Student: The target is the head-tail joining protein from Spartinivicinus: MSFYESLAGTAVNLLQQFGTQTVLIRTTGEEFDPVTGRVTPGTTEQLKTNGVLTSFTKTTETALGGNIVAGDMLLVLSAEVEPLSTDKLLVNGEPWTIVRILPVNPAGTPISYKVQVRK

The starting nanobody, numbered sequentially along its chain, is: QVQLVESGGGLVQAGGTLKLSCAASGSIDRFNMVAWYRQAPGKQRELVASIISGSRTKYADSVKGRFTISKDNAENTLYLRMNSLKPEDTAVYYCKAGRFLDLDVQDYWGQGTQVTVSS

The predicted pose of the binder on its target:
Amino acid sequence: MSFYESLAGTAVNLLQQFGTQTVLIRTTGEEFDPVTGRVTPGTTEQLKTNGVLTSFTKTTETALGGNIVAGDMLLVLSAEVEPLSTDKLLVNGEPWTIVRILPVNPAGTPISYKVQVRK
Amino acid sequence: QVQLVESGGGLVQAGGTLKLSCAASGSIDRFNMVAWYRQAPGKQRELVASIISGSRTKYADSVKGRFTISKDNAENTLYLRMNSLKPEDTAVYYCKAGRFLDLDVQDYWGQGTQVTVSS
């Protein structure tokens, strides 16, 4: 087990222990046929994981380029599930919008995701 | 490398007050995630209270309004003040500290201190 793989394991455990239930609602396969006008509905799934809502640090604010709006929060998300920017988000049952995702993935090993979220 | 040592447990009558302390061998302010857990005989370890920097303080429903968690960086100590103690609060209480900043991921448990509440 590499150093980063061991670190990822510890990160998963911390977010399980300190975090709150987080659900990504993902829709795939939705299509429109321009010939027939028919809409094929997509498939929706719920991906359960763990996360911590916290305030931004100065380092994270710098990485986001000052695009933080009042009321935005930072969600530190377990790497157990990779978020997509198009996912709908529930944190402890409350809806949030994903604004930006900053992966923490040294040498291709995901440790966590830092997610800017907005109500 | 970091040791967490709990103290302040003991035998107390119902309705009484105890203050638990958790001293860190390093600096407690380096930990952005701190908590108290407890384990009664024959039961699973459960969260009592937690502080995550930039997040709201959390309490188990069974202790809300009676217990107060605090972190004192100047004294290098995590505290749990327990008021209005009940026999069901009888358990071994554990200190937990974590640091979760990108690749800086550390996780420590204390050895525990016994709290016994008599009727």

Tutor: Nothing here is measured in a lab: the structures are predicted, and each effect is judged by a model's score for the interface.

Student: The first step puts leucine in place of both Met33 in the binder's CDR1 and Ile52 in its CDR2. What happens?

Tutor: Computed binding goes down sharply. Both original residues rest against target Phe18, and Ile52 also meets target Val52. The variant has no reliable placement on the target. Leucine is still hydrophobic, so shape may matter here, but either substitution could be responsible.

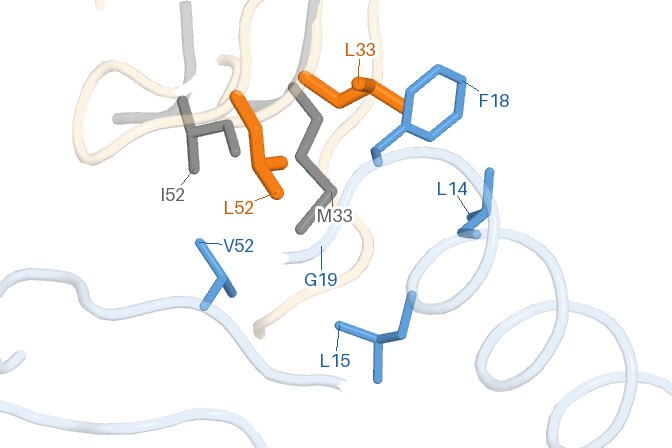
Leucine replaces Met33 and Ile52 near target Phe18 and Val52, with old side chains gray, new ones orange and target residues blue. Each close-up shows one of several predicted models, with close polar atoms joined by dashes; only those that persist from model to model count as bonds in the text.

Student: What about alanine in place of Asp102 and isoleucine in place of Val105, both in CDR3?

Tutor: That is far inferior by the score, and the model cannot settle on a complex. Asp102 lies against target Val104 and forms a salt bridge with target Lys114, which alanine cannot do. Val105 fits against the target's helical Leu7, Thr10 and Ala11, where isoleucine might be too bulky.

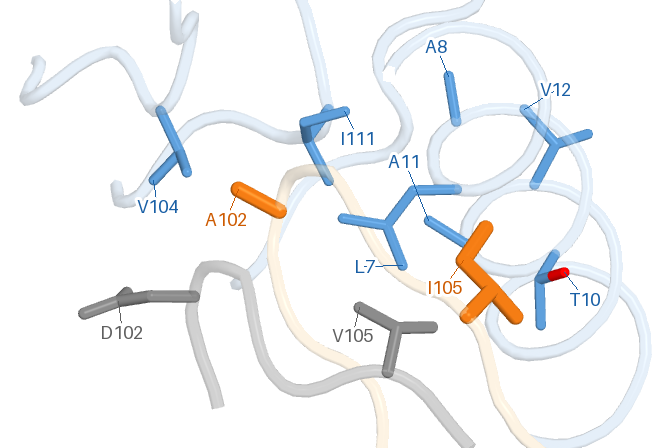
Ala102 and Ile105, overlaid on the parent's pose, with target Leu7, Thr10, Ala11 and Val104.

Student: And tyrosine in place of Leu103, with glutamate in place of Asp107?

Tutor: Computed binding goes up, so this becomes the parent. Leu103 touches target Leu7 and Pro106, whereas tyrosine lies against Val104 and Pro106. Glu107 keeps aspartate's contact with target Leu14, adds Thr10 and hydrogen-bonds to Asn13, probably thanks to its longer reach. These CDR3 gains may outweigh the lost contacts of binder positions 103 and 105 with Leu7, though neither substitution can take sole credit.

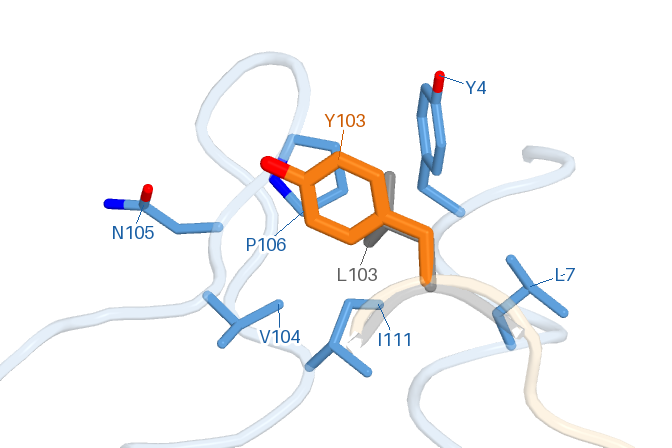
Tyrosine replaces Leu103 near target Leu7, Val104 and Pro106.

Student: How does isoleucine in place of Met33 fare, with methionine in place of Val34?

Tutor: It is much inferior by the score, with no dependable binding geometry. Branched isoleucine may not reproduce flexible methionine's fit against target Phe18. Val34 only grazes that ring, so any harm there might come through the nanobody's own packing.

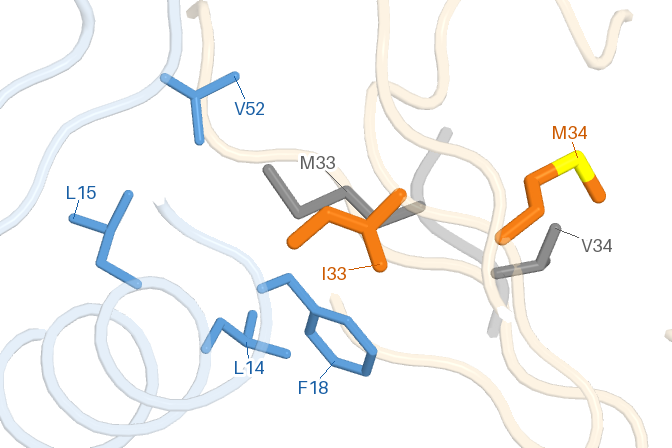
Ile33 and Met34 replace methionine and valine near target Leu14 and Phe18.

Student: Suppose we have aspartate in place of Ser53 and phenylalanine in place of Tyr103.

Tutor: Computed binding goes down steeply, and the docking becomes uncertain. In CDR2, Ser53 hydrogen-bonds to target Thr54 through its backbone, which aspartate also has. Phenylalanine retains the ring that meets target Val104 and Pro106. The old contacts therefore don't explain the drop.

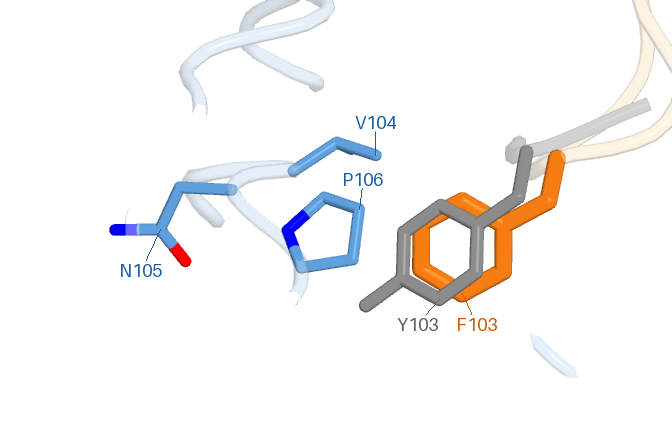
Phenylalanine replaces Tyr103 beside target Val104 and Pro106.

Student: What follows from phenylalanine in place of Val34 and asparagine in place of the binder's Ser55?

Tutor: The variant is far inferior by the score. Position 34 still just brushes target Phe18. Serine's hydrogen bond to the backbone of target Leu53 disappears, and asparagine finds no steady partner. Binder Ser53 and Gly54 also lose their backbone bonds to target Thr54. Binder Met33 gains target Leu14, and Tyr37 switches from the backbone of target Gln17 to its side chain, but CDR2 seems to loosen its hold on the target strand.

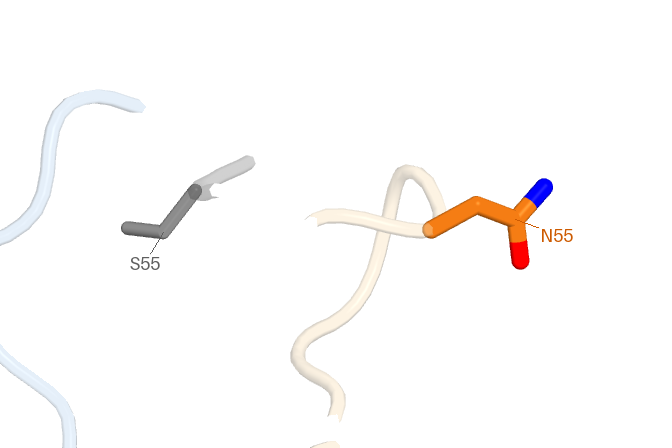
Asparagine replaces binder Ser55, with the parent overlaid on the new pose and no target residue near enough to draw.

Student: And phenylalanine in place of Val34 again, now with threonine in place of Glu107?

Tutor: Computed binding again goes down a long way. Phe34 remains peripheral, while the shorter threonine hardly reaches target Thr10 and Leu14 and loses the hydrogen bond to Asn13. Binder Met33 picks up target Leu14 and Val105 regains Leu7, without rescuing the design. Phe34 is common to this step and the previous one, so threonine may not be the cause.

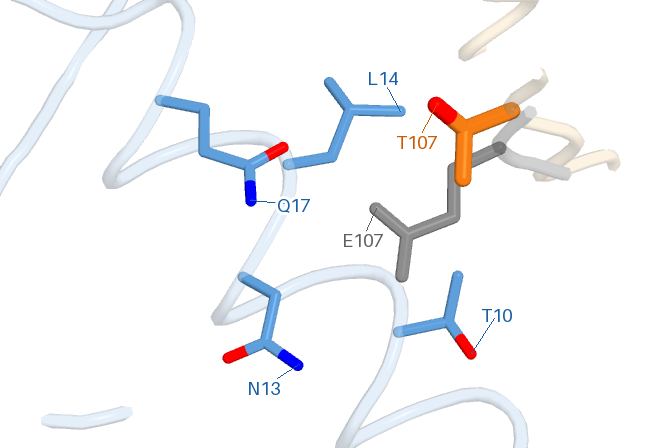
Threonine replaces Glu107 beside target Thr10, Asn13 and Leu14.

Student: Next is valine in place of Ile52 and serine in place of Gln106.

Tutor: This pair is superior by the score, and both substitutions join the parent. The binder's Val52 stays on target Phe18 but gives up target Val52, while binder Met33 gains Leu14. In CDR3, serine skims target Thr10 and Leu14 just as glutamine does. A smaller side chain at 52 may let the surfaces settle together, although the contacts offer no clear explanation.

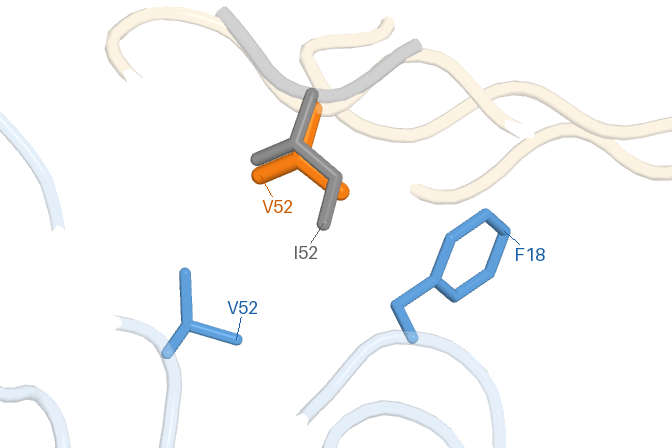
Valine replaces binder Ile52 next to target Phe18 and Val52.

Student: What does valine in place of Ala35 do, with methionine in place of Tyr103?

Tutor: Computed binding goes down heavily, leaving no trustworthy pose. Ala35, in CDR1, sits against target Phe18, where two extra methyl groups may not fit. Methionine also removes the flat ring that covers target Pro106.

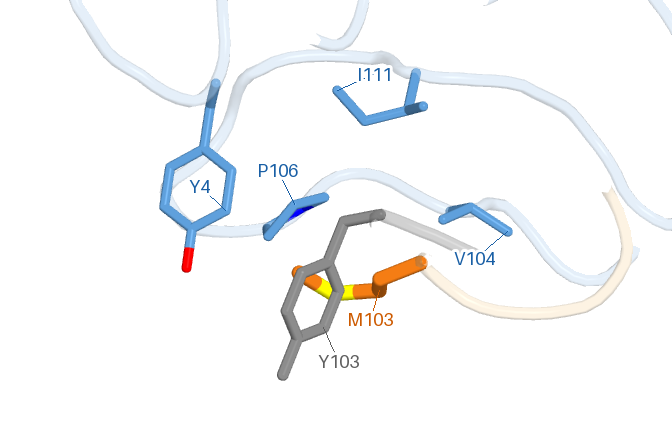
Methionine replaces Tyr103 near target Val104 and Pro106.

Student: How about valine in place of Met33 and tyrosine in place of the binder's Val52?

Tutor: By the score it is far inferior, and its placement is unresolved. Valine may be too short to span target Leu14 and Phe18 as methionine does, while tyrosine could crowd Phe18 from position 52.

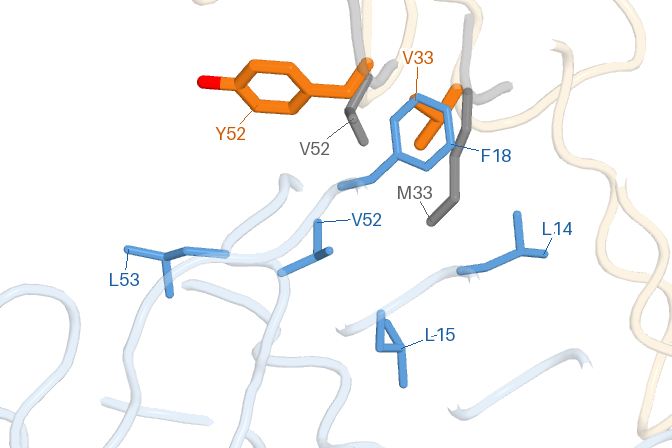
Val33 and Tyr52, overlaid on the parent's pose, near target Leu14 and Phe18.

Student: Then glutamate in place of the binder's Val52, with proline in place of Ser106?

Tutor: Computed binding goes down greatly, with no convincing complex. Glutamate would bring a charge to valine's hydrophobic contact with target Phe18. Ser106 has little contact to lose, but proline could distort CDR3 between Val105 and Glu107, which both meet the target helix.

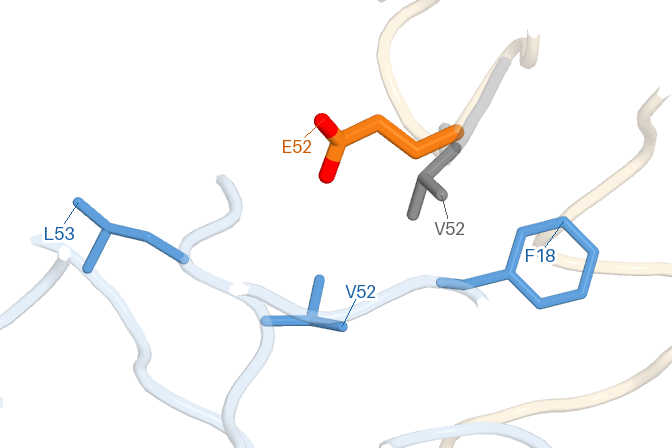
Glu52, overlaid on the parent's pose, near target Phe18, Val52 and Leu53.

Student: What about leucine in place of Phe100 and asparagine in place of Asp102?

Tutor: Computed binding is about level, and the parent stays. From CDR3, Phe100 reaches target Ala11, Leu14, Leu15, Val76 and Ser112, while leucine retains only Ala11 and Leu15. Asparagine trades the salt bridge to target Lys114 for a hydrogen bond, and binder Val105 recovers target Leu7. Neither the ring nor the charge appears essential when similar chemistry remains.

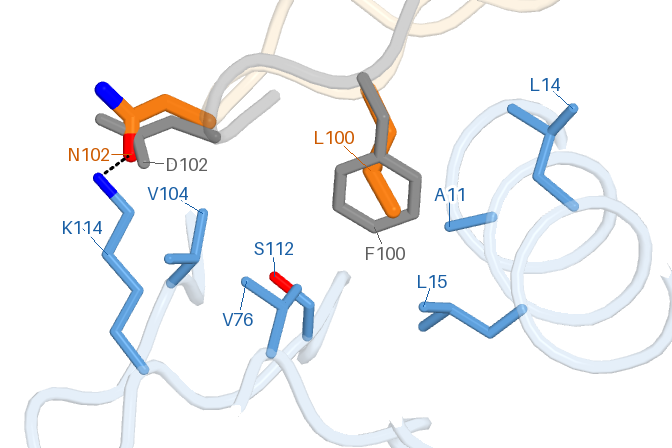
Leu100 and Asn102 replace phenylalanine and aspartate near target Ala11, Leu15 and Lys114.

Student: And serine in place of Val34, with alanine in place of Phe100?

Tutor: That design is much inferior by the score. Ser34 stays at the fringe of target Phe18, and Ala100 keeps only target Ala11, probably leaving a hydrophobic hollow unfilled. Binder Ser53 and Gly54 lose their bonds to target Thr54, Tyr37 shifts to the side chain of target Gln17, and Asp102 gains packing against target Lys114. The same CDR2 losses accompany one Phe34 variant, so position 34 may contribute.

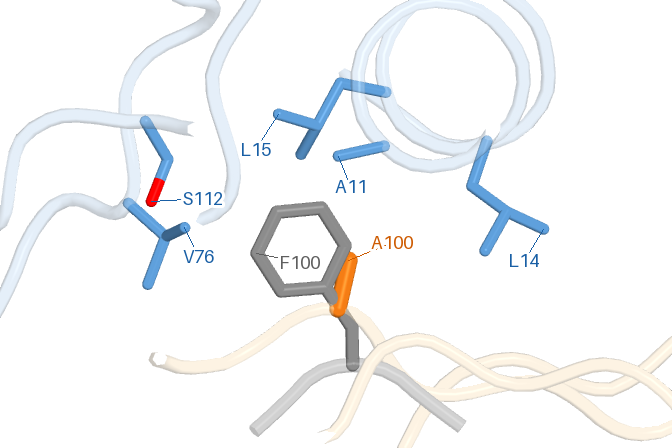
Alanine replaces Phe100 among target Ala11, Leu14, Leu15, Val76 and Ser112.

Student: What happens with proline in place of Gly54 and leucine in place of Gly98?

Tutor: Down goes computed binding, by a wide margin, and no pose is credible. Gly54 makes backbone hydrogen bonds with target Thr54 and Ser55. Proline lacks the amide hydrogen and restricts the backbone, so it could break that pairing. Gly98, in CDR3, lightly touches target Leu14 and may have no room for leucine.

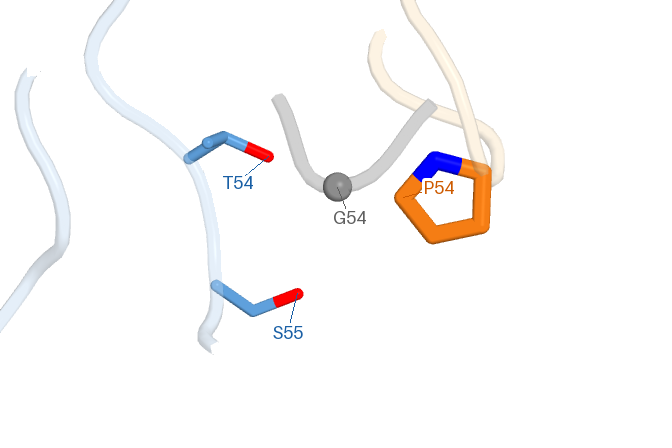
Pro54, overlaid on the parent's pose, beside target Thr54 and Ser55.

Student: How does arginine in place of Lys96 fare, with glycine in place of Val105?

Tutor: It is far inferior by the score, without a well-defined complex. At the base of CDR3, Lys96 hydrogen-bonds to target Gln17 and lies against Phe18. Arginine keeps the charge, but its broader tip may fit poorly. Glycine removes the side chain that meets target Thr10 and Ala11.

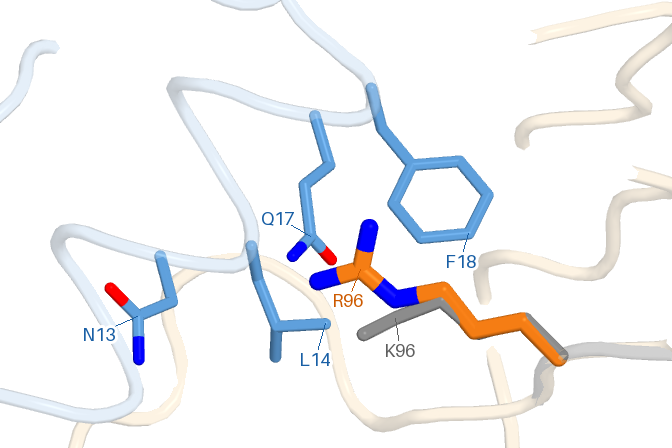
Arg96, overlaid on the parent's pose, near target Gln17 and Phe18.

Student: And tryptophan in place of Met33, with proline in place of Gly54?

Tutor: Computed binding goes down drastically, and the model finds no firm placement. Tryptophan may overfill methionine's space by target Leu14 and Phe18, while proline again threatens the bonds to target Thr54 and Ser55.

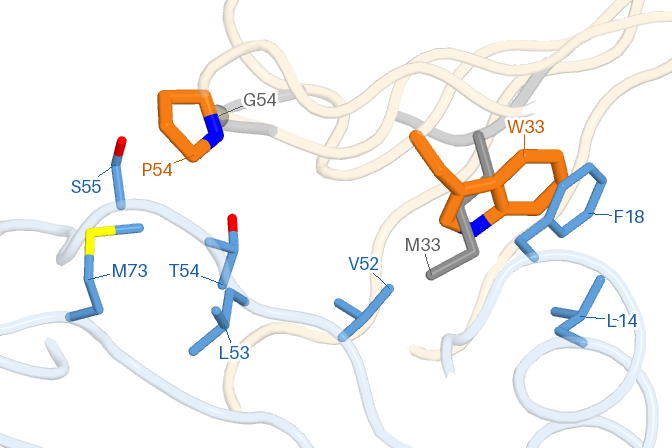
Trp33 and Pro54 replace methionine and glycine near target Leu14, Phe18, Thr54 and Ser55.

Student: What about aspartate in place of Ser50 and arginine in place of Lys58, both in CDR2?

Tutor: The pair is superior by the score and is kept. Aspartate touches target Phe18, as serine does. Lys58 hydrogen-bonds to the backbone of target Phe18 and Gly19, whereas arginine bonds to that of Gln17 and Gly19. Binder Arg56 takes over the Phe18 backbone, and Tyr37 loses its bond to Gln17. Arginine's multiple donors plausibly suit the carbonyls at this helix end, though its effect cannot be separated from aspartate's.

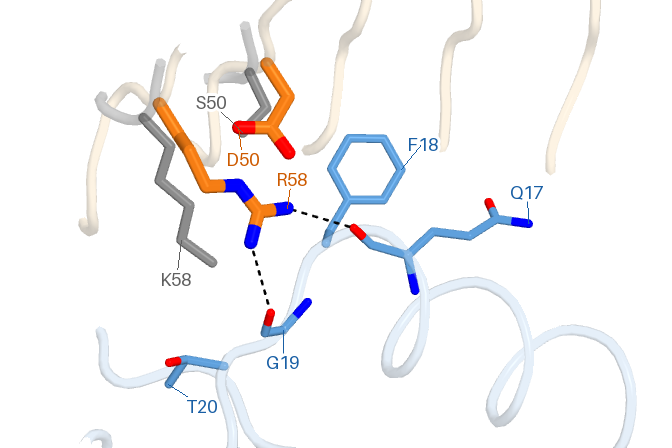
Asp50 and Arg58 replace serine and lysine near target Gln17, Phe18 and Gly19.

Student: Which design is best overall?

Tutor: This latest one, which carries Asp50, Val52, Arg58, Tyr103, Ser106 and Glu107. It is far superior to the start by the score, with a confidently predicted interface. Its sequence is: QVQLVESGGGLVQAGGTLKLSCAASGSIDRFNMVAWYRQAPGKQRELVADIVSGSRTRYADSVKGRFTISKDNAENTLYLRMNSLKPEDTAVYYCKAGRFLDYDVSEYWGQGTQVTVSS

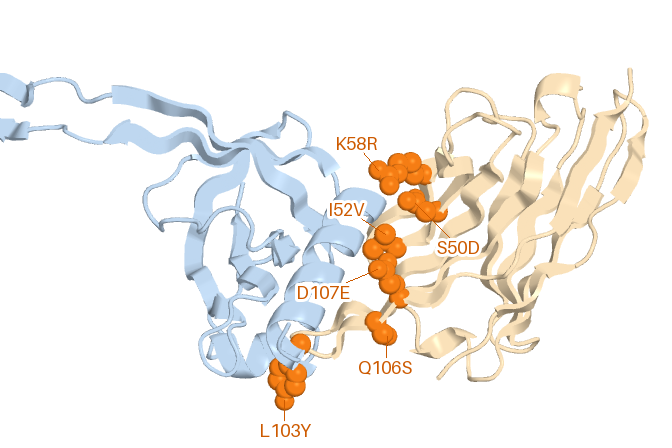
The final complex, with the target pale blue, the binder pale orange and side chains differing from the start as orange spheres.

Student: So what does this target want from a binder?

Tutor: The predictions favor a close fit around target Phe18, made by binder Met33, Ala35, Asp50, Val52 and Lys96, with arginines at 56 and 58 bonding to the nearby target backbone. Glycine at 54 and serine at 55 suit the target's stretch from Leu53 to Ser55. In CDR3, they favor a sizeable hydrophobic residue at 100, a polar partner for target Lys114 at 102, tyrosine at 103 against target Val104 and Pro106, and valine at 105 and glutamate at 107 along the helix.

They argue against replacing Met33 or Val34, bulk or charge at 52, proline at 54, and stripping back the side chains at 100, 102 or 105. Since every substitution comes paired with another, these preferences remain inferences.